The target is a phage tail assembly protein from Eubacteriales.

Target sequence: MEEKRTEKQETAVQEEAAPKRKNDWKVIRLSKAVMHMGNPVRELDLTGLDSLTLDDMTELYNLYEELGGTGTIMQESSLLFAKLVTQRLTGLTMETLGQIPAKDAVKLKNRLYRFFYMSV

Starting nanobody, numbered sequentially along the chain: QVQLQESGGGLVQPGGSLRLSCAASGFGFRTQPMSWVRQAPGEGREWVSYISANGSMKYYADSVKGRFTIARDNVKNTLYLLMDSLKSDDTAVYYCARVSLVLYLPSDILTNSVWGQGTQVTVSS

This is the structural model for those sequences.
């Protein structure tokens, strides 16, 4: 009875100096992979949301307006703003983010809404 | 004041390995995706690798995929590039870059990023 492989796999992932996240609602599993410069992308890791500052938000709002976003009501629920936040944290290009399946994009938007509006 | 300081370059034979480091300060390192770019003598700059803010998503140019590994330490504010199976074509100055603007295409890193001073990697024949 050998069930020790799980521990070894998790250790190997941590040795790549990437933080390990398990059932975090800020990680979005894509319904299908998209290609980013020859690299398959199967998830969007937005756990960096916890580290955003006022300066980060100021820059993101300025970019949103420069790209033609209209910010009169709840910009954080906008698909365009969701792309900008996701690019900030993941480094994916706008071209790659534009290929995300629509149902995953709505999921992403709803998770950002949860982060910005559903806190204590 | 954003500061990026690369180190770890040197002279190595083909097939050899090097580990580059980049010490970062003056900005919110853990909320920024980071990149390595390189410039060979007499050529334009070439994008090499990205890493997401928390390190969980990593991307590579086709020319280095399978040979190079990008990593970061958000406690020490340090970016790494582990280079294995080096070839003469890898000879270049390697720069650590912070991406500060909207990226439509990977080449936008080359025009819209804040750069370090670079570290020389030479793979001698």
């Amino acid at each position: 009875m050998e069930e020790k492989r799980t521990e070894k796999q998790e250790t190997a992932v941590q040795e790549e100096a990437a933080p390990k996240r398990k059932n975090d609602w800020k990680v979005i599993r894509l319904s299908k992979a998209v290609m980013h410069m020859g690299n398959p992308v199967r998830e969007l890791d937005l756990t960096g949301l916890d580290s955003l500052t006022l300066d980060d938000m100021t820059e993101l709002y300025n970019l949103y307006e420069e790209l033609g976003g209209t910010g009169t009501i709840m910009q954080e629920s906008s698909l365009l703003f969701a792309k900008l936040v996701t690019q900030r944290l993941t480094g994916l290009t706008m071209e790659t983010l534009g290929q995300i399946p629509a149902k995953d994009a709505v999921k992403l938007k709803n998770r950002l809404y949860r982060f910005f509006y559903m806190s204590v | 004041q954003v500061q990026l300081q690369e180190s770890g370059g040197g002279l190595v034979q083909p097939g050899g390995s090097l580990r580059l480091s980049c010490a970062a300060s003056g900005f919110g390192f853990r909320t920024q995706p980071m990149s390595w770019v390189r410039q060979a003598p007499g050529e334009g700059r070439e994008w090499v690798s990205y890493i997401s803010a928390n390190g969980s998503m990593k991307y590579y140019a086709d020319s280095v995929k399978g040979r190079f590994t990008i990593a970061r330490d958000n406690v020490k504010n340090t970016l790494y590039l582990l280079m294995d199976s080096l070839k003469s074509d890898d000879t270049a100055v390697y720069y650590c870059a912070r991406v500060s603007l909207v990226l439509y295409l990977p080449s936008d890193i080359l025009t819209n990023s804040v750069w370090g001073q670079g570290t020389q990697v030479t793979v001698s024949s």

Every structure and outcome here is a model prediction, not an experimental result.

The first variant puts V102P and L103G into the binder's CDR3. On this prediction, the pair would make binding weaker. In the starting design, V102 rests against target L63 and M94, while the L103 backbone hydrogen-bonds to target Q87 and M94. The variant cannot be placed reliably, so its contacts are unknown. The starting design remains the template, the running best on which each variant is built.

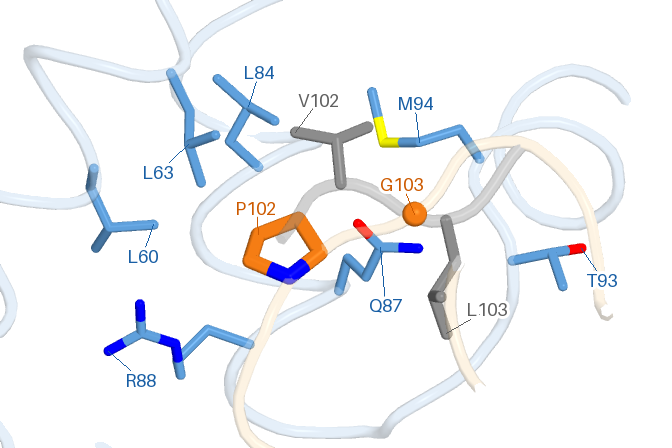
V102P and L103G near target L63, Q87 and M94, with old side chains gray, new ones orange and target residues blue. Throughout, dashed lines are the polar contacts of just the one model drawn; the description keeps to bonds found in a majority of the models.

Checked in silico, G28N in CDR1 with L105S in CDR3 looks like a binder upgrade. G28 has no stable contact, whereas N28 hydrogen-bonds to target D56 and the backbone of target S51. Binder T31 also settles against target D56. Position 105 only grazes the target either way, so the new amide is the likelier contributor, though neither swap is tested alone. Both enter the template.

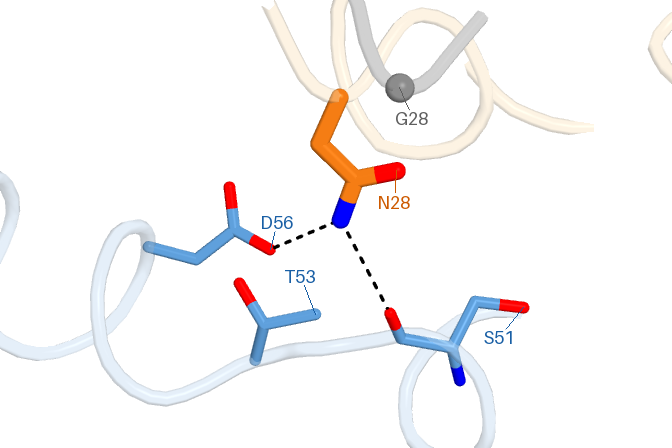
G28N beside target S51, T53 and D56.

In our computational screen, R30H in CDR1 is predicted to weaken binding. Arginine and histidine both lie against target S51, so the contacts do not explain the drop. The template keeps R30.

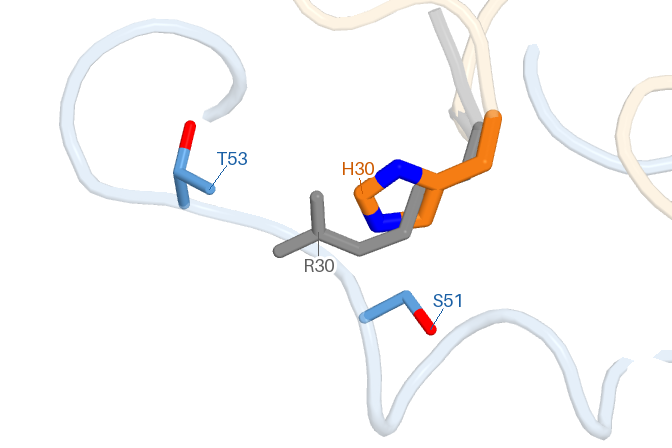
R30H beside target S51 and T53.

As modelled, S105P in CDR3 would make binding much weaker. S105 only brushes target T93, yet with proline no dependable binding pose emerges. Proline restricts the backbone and removes its NH, which may distort the neighboring stretch that meets the target. S105 stays.

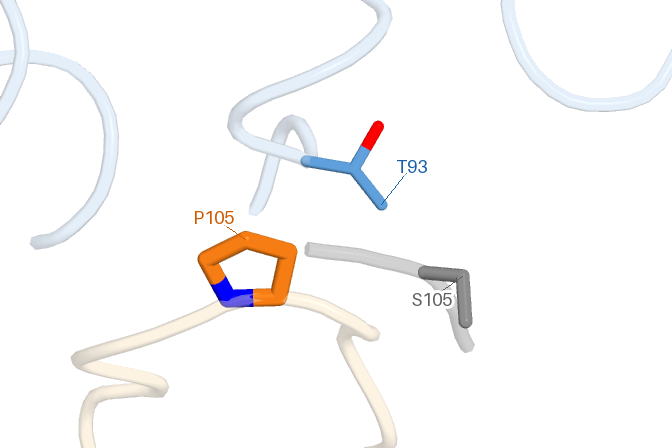
S105P near target T93, with the variant laid onto the template's pose.

Q32K in CDR1 with A53W in CDR2 looks like a large downgrade in silico. In the template, Q32 leans on target R88, and A53 sits against target L89 with a hydrogen bond between their backbones. The variant's placement is uncertain. Lysine might be repelled by the arginine, or tryptophan might be too bulky for so close an approach. Neither swap is kept.

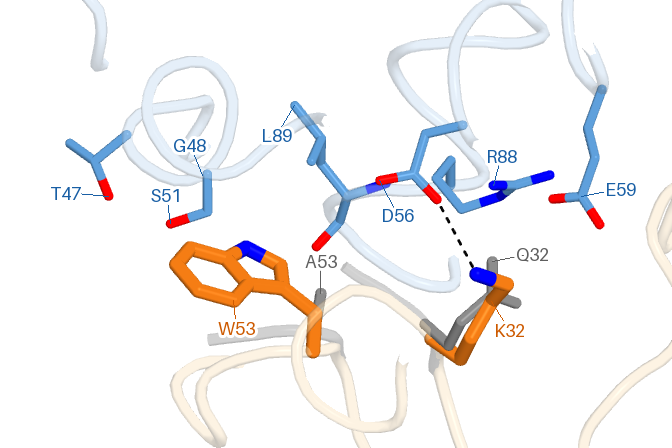
Q32K and A53W with target D56, E59, R88 and L89.

The screen predicts that R30F leaves binding about unchanged. Phenylalanine lies against target S51 just as arginine does, which suggests that this CDR1 position does not need a positive charge. Why histidine fares worse remains unclear. The template is unchanged.

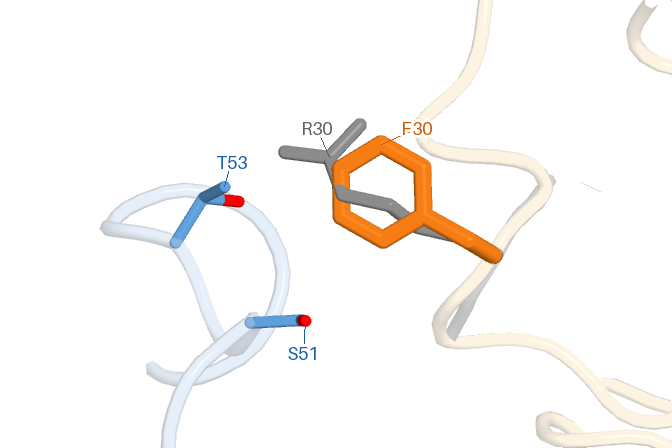
R30F beside target S51 and T53.

On this prediction, Y50F with S56Y, both in CDR2, would make binding weaker. Without the hydroxyl, F50 loses the hydrogen bonds to target H36 and the backbone of target G91, though its ring still meets the surface. Y56 trades serine's hydrogen bond to target D45 for contact with target A17 and R21. The binder shifts, its M57 gaining contacts while its Y59 loses a hydrogen bond to the backbone of target T90. The added packing apparently does not repay the lost polar bonds, and the pair is dropped.

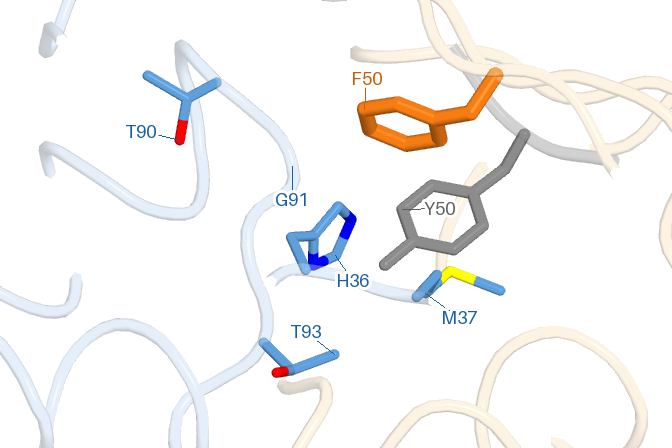
Y50F among target H36, M37, T90 and G91.

Checked in silico, S56V in CDR2 with Y104E in CDR3 looks like a downgrade. Valine cannot make serine's side-chain hydrogen bond to target D45. E104 still touches target M94 and adds a backbone hydrogen bond with target E95, but it replaces an aromatic ring with a charge beside a nonpolar residue. Elsewhere, binder K58 gains a salt bridge with target E15, and binder Y59 loses its bond to target T90. Either swap could be responsible, and neither is carried forward.

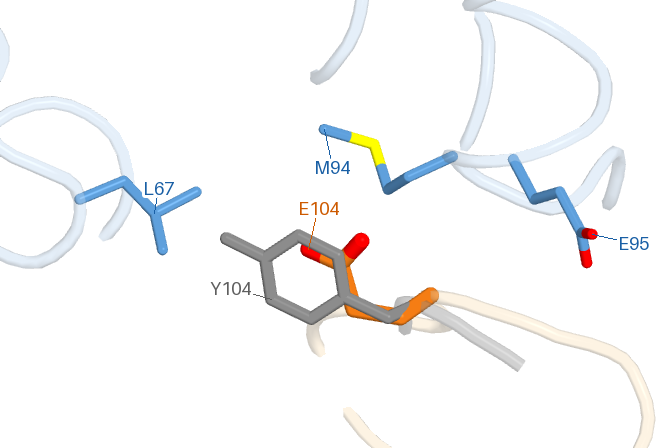
Y104E near target L67, M94 and E95.

In our computational screen, Q32E in CDR1 is predicted to weaken binding. Glutamine's contact with target R88 becomes a salt bridge, but the new carboxylate also sits close to target E59. That repulsion may outweigh the bridge, and binder Y59 again loses its bond to target T90. The template keeps Q32.

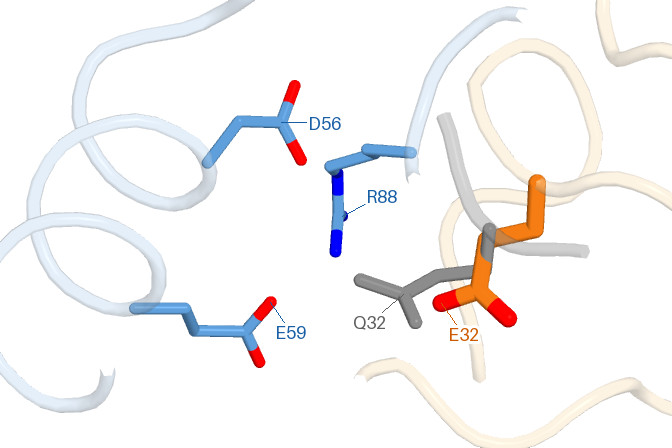
Q32E among target D56, E59 and R88.

By the model's estimate, L101G in CDR3 would make binding stronger. Leucine presses against target L63, whereas glycine hardly reaches it. In exchange, binder R98 forms a salt bridge with target E59, and binder L103 moves its packing from target T93 to target Q87. Removing the side chain seems to let the loop seat better. G101 joins the template.

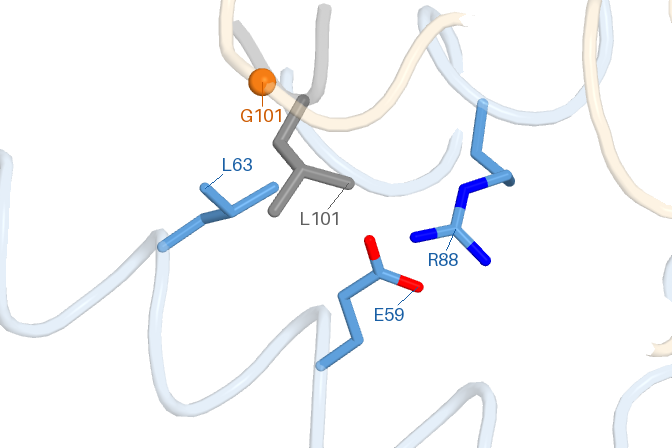
L101G near target E59, L63 and R88.

An in silico check of S100E with V102P, both in CDR3, points to a downgrade. S100 skims target L63, and E100 finds no lasting partner. V102 covers a hydrophobic patch of target L63, L67 and M94, of which proline retains only L67. That loss is a plausible cause, although V102P is never tested alone. The template stands.

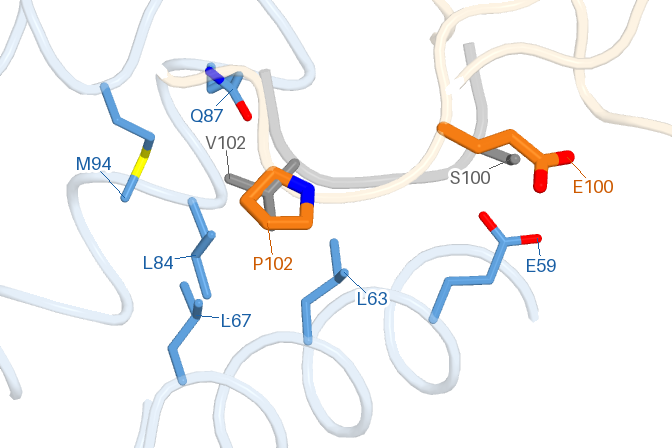
S100E and V102P with target E59, L63, L67 and M94.

R98K in CDR3 is predicted by the screen to leave binding about the same. Arginine forms a salt bridge with target E59, which the shorter lysine scarcely reaches. The bridge may therefore be worth little, and is probably not the whole explanation for L101G. R98 stays.

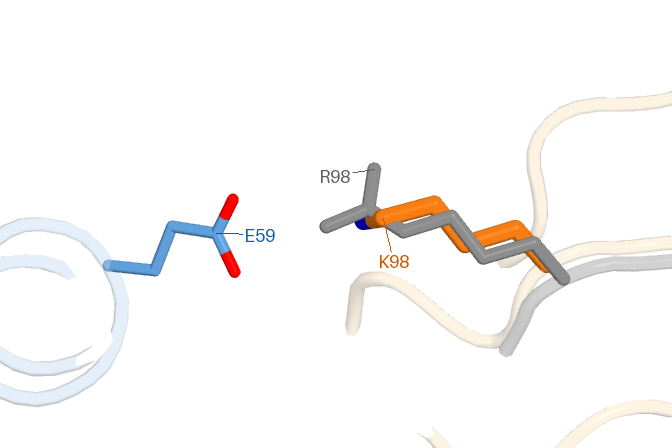
R98K beside target E59.

On this prediction, Y104L in CDR3 would make binding weaker. Leucine keeps the contact with target M94 and adds a backbone hydrogen bond with target E95, so the contacts offer no clear cause. A broad aromatic ring may suit the methionine better. The template retains Y104.

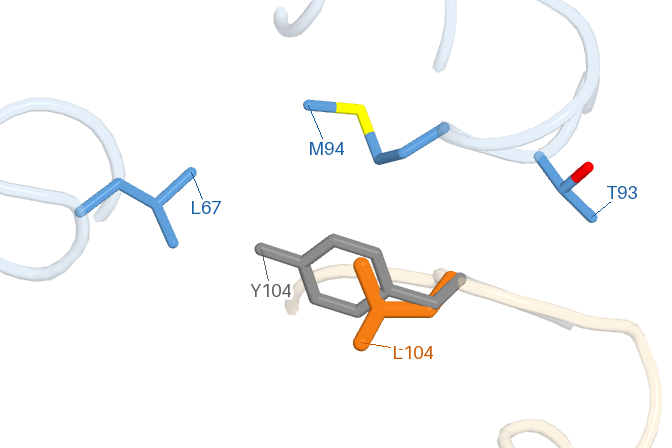
Y104L near target L67, T93 and M94.

Checked in silico, T31D in CDR1 with S56Y in CDR2 looks like a severe downgrade. T31 nestles against target S51, L52 and D56 and hydrogen-bonds to the last. Aspartate keeps only the packing against target S51 and brings a negative charge next to target D56. Binder position 56 goes from a faint contact with target D45 to resting on target R21. The pose moves, and binder P33 and L103 lose their packing against target R88 and Q87, respectively. Charge repulsion is a likely factor, but the swaps cannot be separated, and both are discarded.

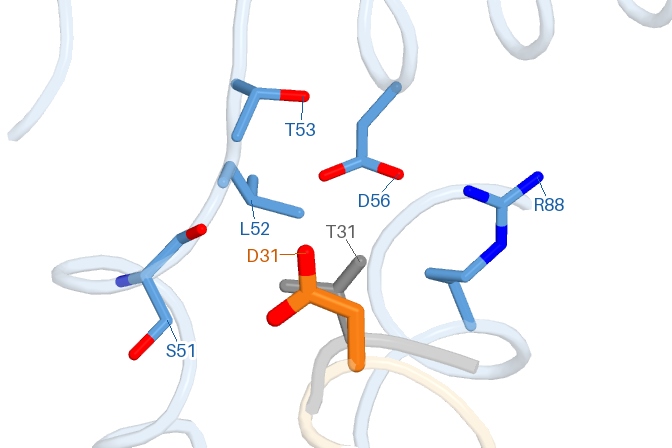
T31D among target S51, L52, D56 and R88.

In our computational screen, P33V in CDR1 is predicted to strengthen binding. Proline rests on target R88, while valine makes only light contact with target Q87, R88, T90 and G91. The new interactions lie elsewhere: binder S56 regains its hydrogen bond to target D45, and binder P106 meets target T93. Releasing proline's backbone constraint may help the other loops settle. V33 enters the template.

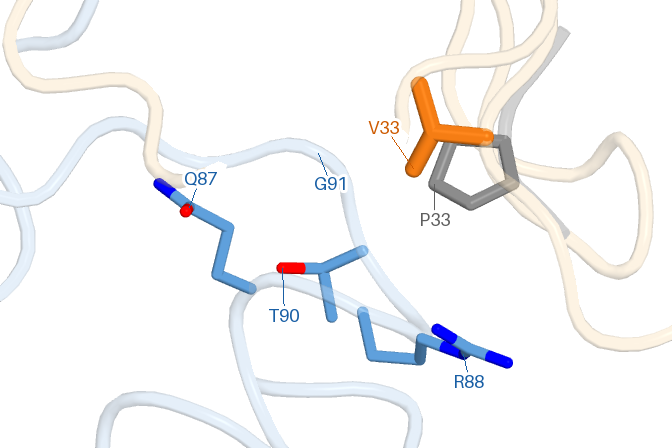
P33V near target Q87, R88, T90 and G91.

As modelled, Q32R in CDR1 would make binding little different. Glutamine here hydrogen-bonds to target D56. Arginine instead forms a salt bridge with target E59, but lies against the like-charged target R88, and binder R98 loses its own bridge to that glutamate. Gains and losses appear to cancel, so Q32 stays.

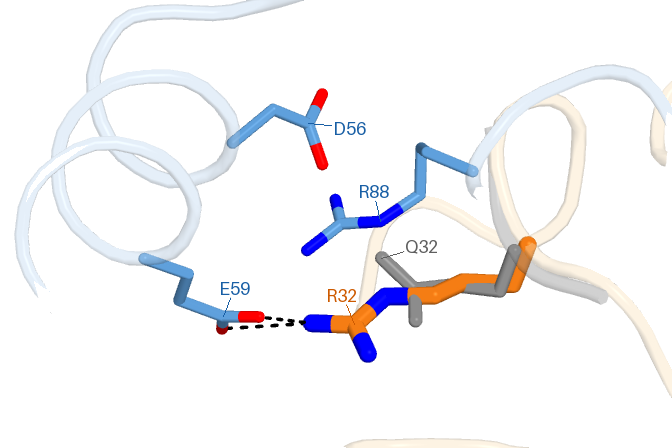
Q32R among target D56, E59 and R88.

Y50F in CDR2 with G101A in CDR3 looks like a downgrade in silico. F50 contacts target M37 and G91 but again lacks the hydrogen bonds to target H36 and G91. Alanine, like glycine, only skims target L63 and Q87. The contacts point toward the missing hydroxyl, though alanine could also alter the loop's shape. Neither swap is kept.

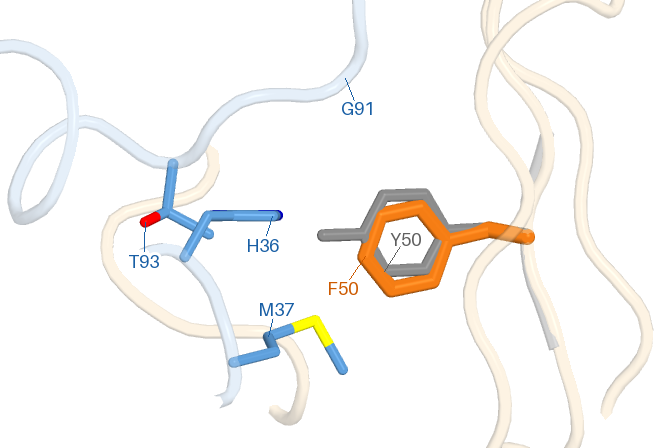
Y50F among target H36, M37, G91 and T93.

The best design of the series carries G28N, P33V, L101G and L105S. It is predicted to bind far better than the starting design, with a confidently modelled interface.

Final sequence: QVQLQESGGGLVQPGGSLRLSCAASGFNFRTQVMSWVRQAPGEGREWVSYISANGSMKYYADSVKGRFTIARDNVKNTLYLLMDSLKSDDTAVYYCARVSGVLYSPSDILTNSVWGQGTQVTVSS

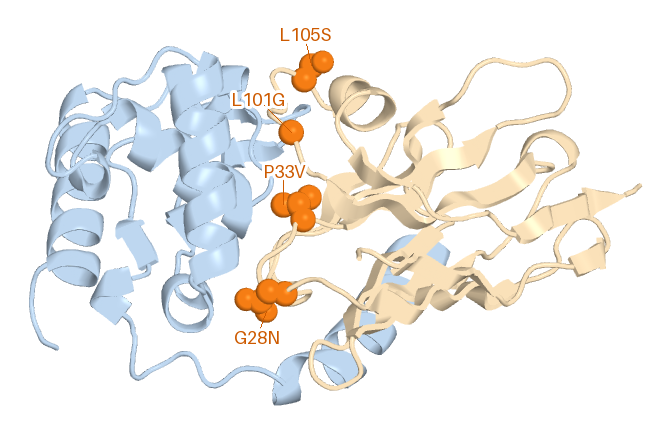
The final complex, with the target pale blue, the binder pale orange and side chains that differ from the start as orange spheres.

Against this target, the predictions favor neutral hydrogen-bonding side chains in CDR1, with binder N28, T31 and Q32 all engaging target D56. Because target D56, E59 and R88 lie close together, a charge at binder position 32 meets repulsion as well as attraction. In CDR2, the favored design uses the Y50 hydroxyl for target H36 and G91, a small A53 against target L89, and polar N54 and S56 for target D45, with binder Y59 spread over target H36, M37 and L92. Support for these CDR2 choices comes only from contacts and paired swaps.

In CDR3, the predictions favor a hydrophobic V102 on target L63, L67 and M94, the backbone bonds of L103 to target Q87 and M94, and tyrosine at 104. They also prefer glycine to leucine at binder 101 and valine to proline at 33, although both make less direct contact. They argue against acidic residues at binder 31 or 32, histidine at 30, proline at 102 or 105, bulk at 53 or 56, and loss of the hydroxyl at 50. Of these warnings, only those at 30, 32 and 105 rest on single swaps.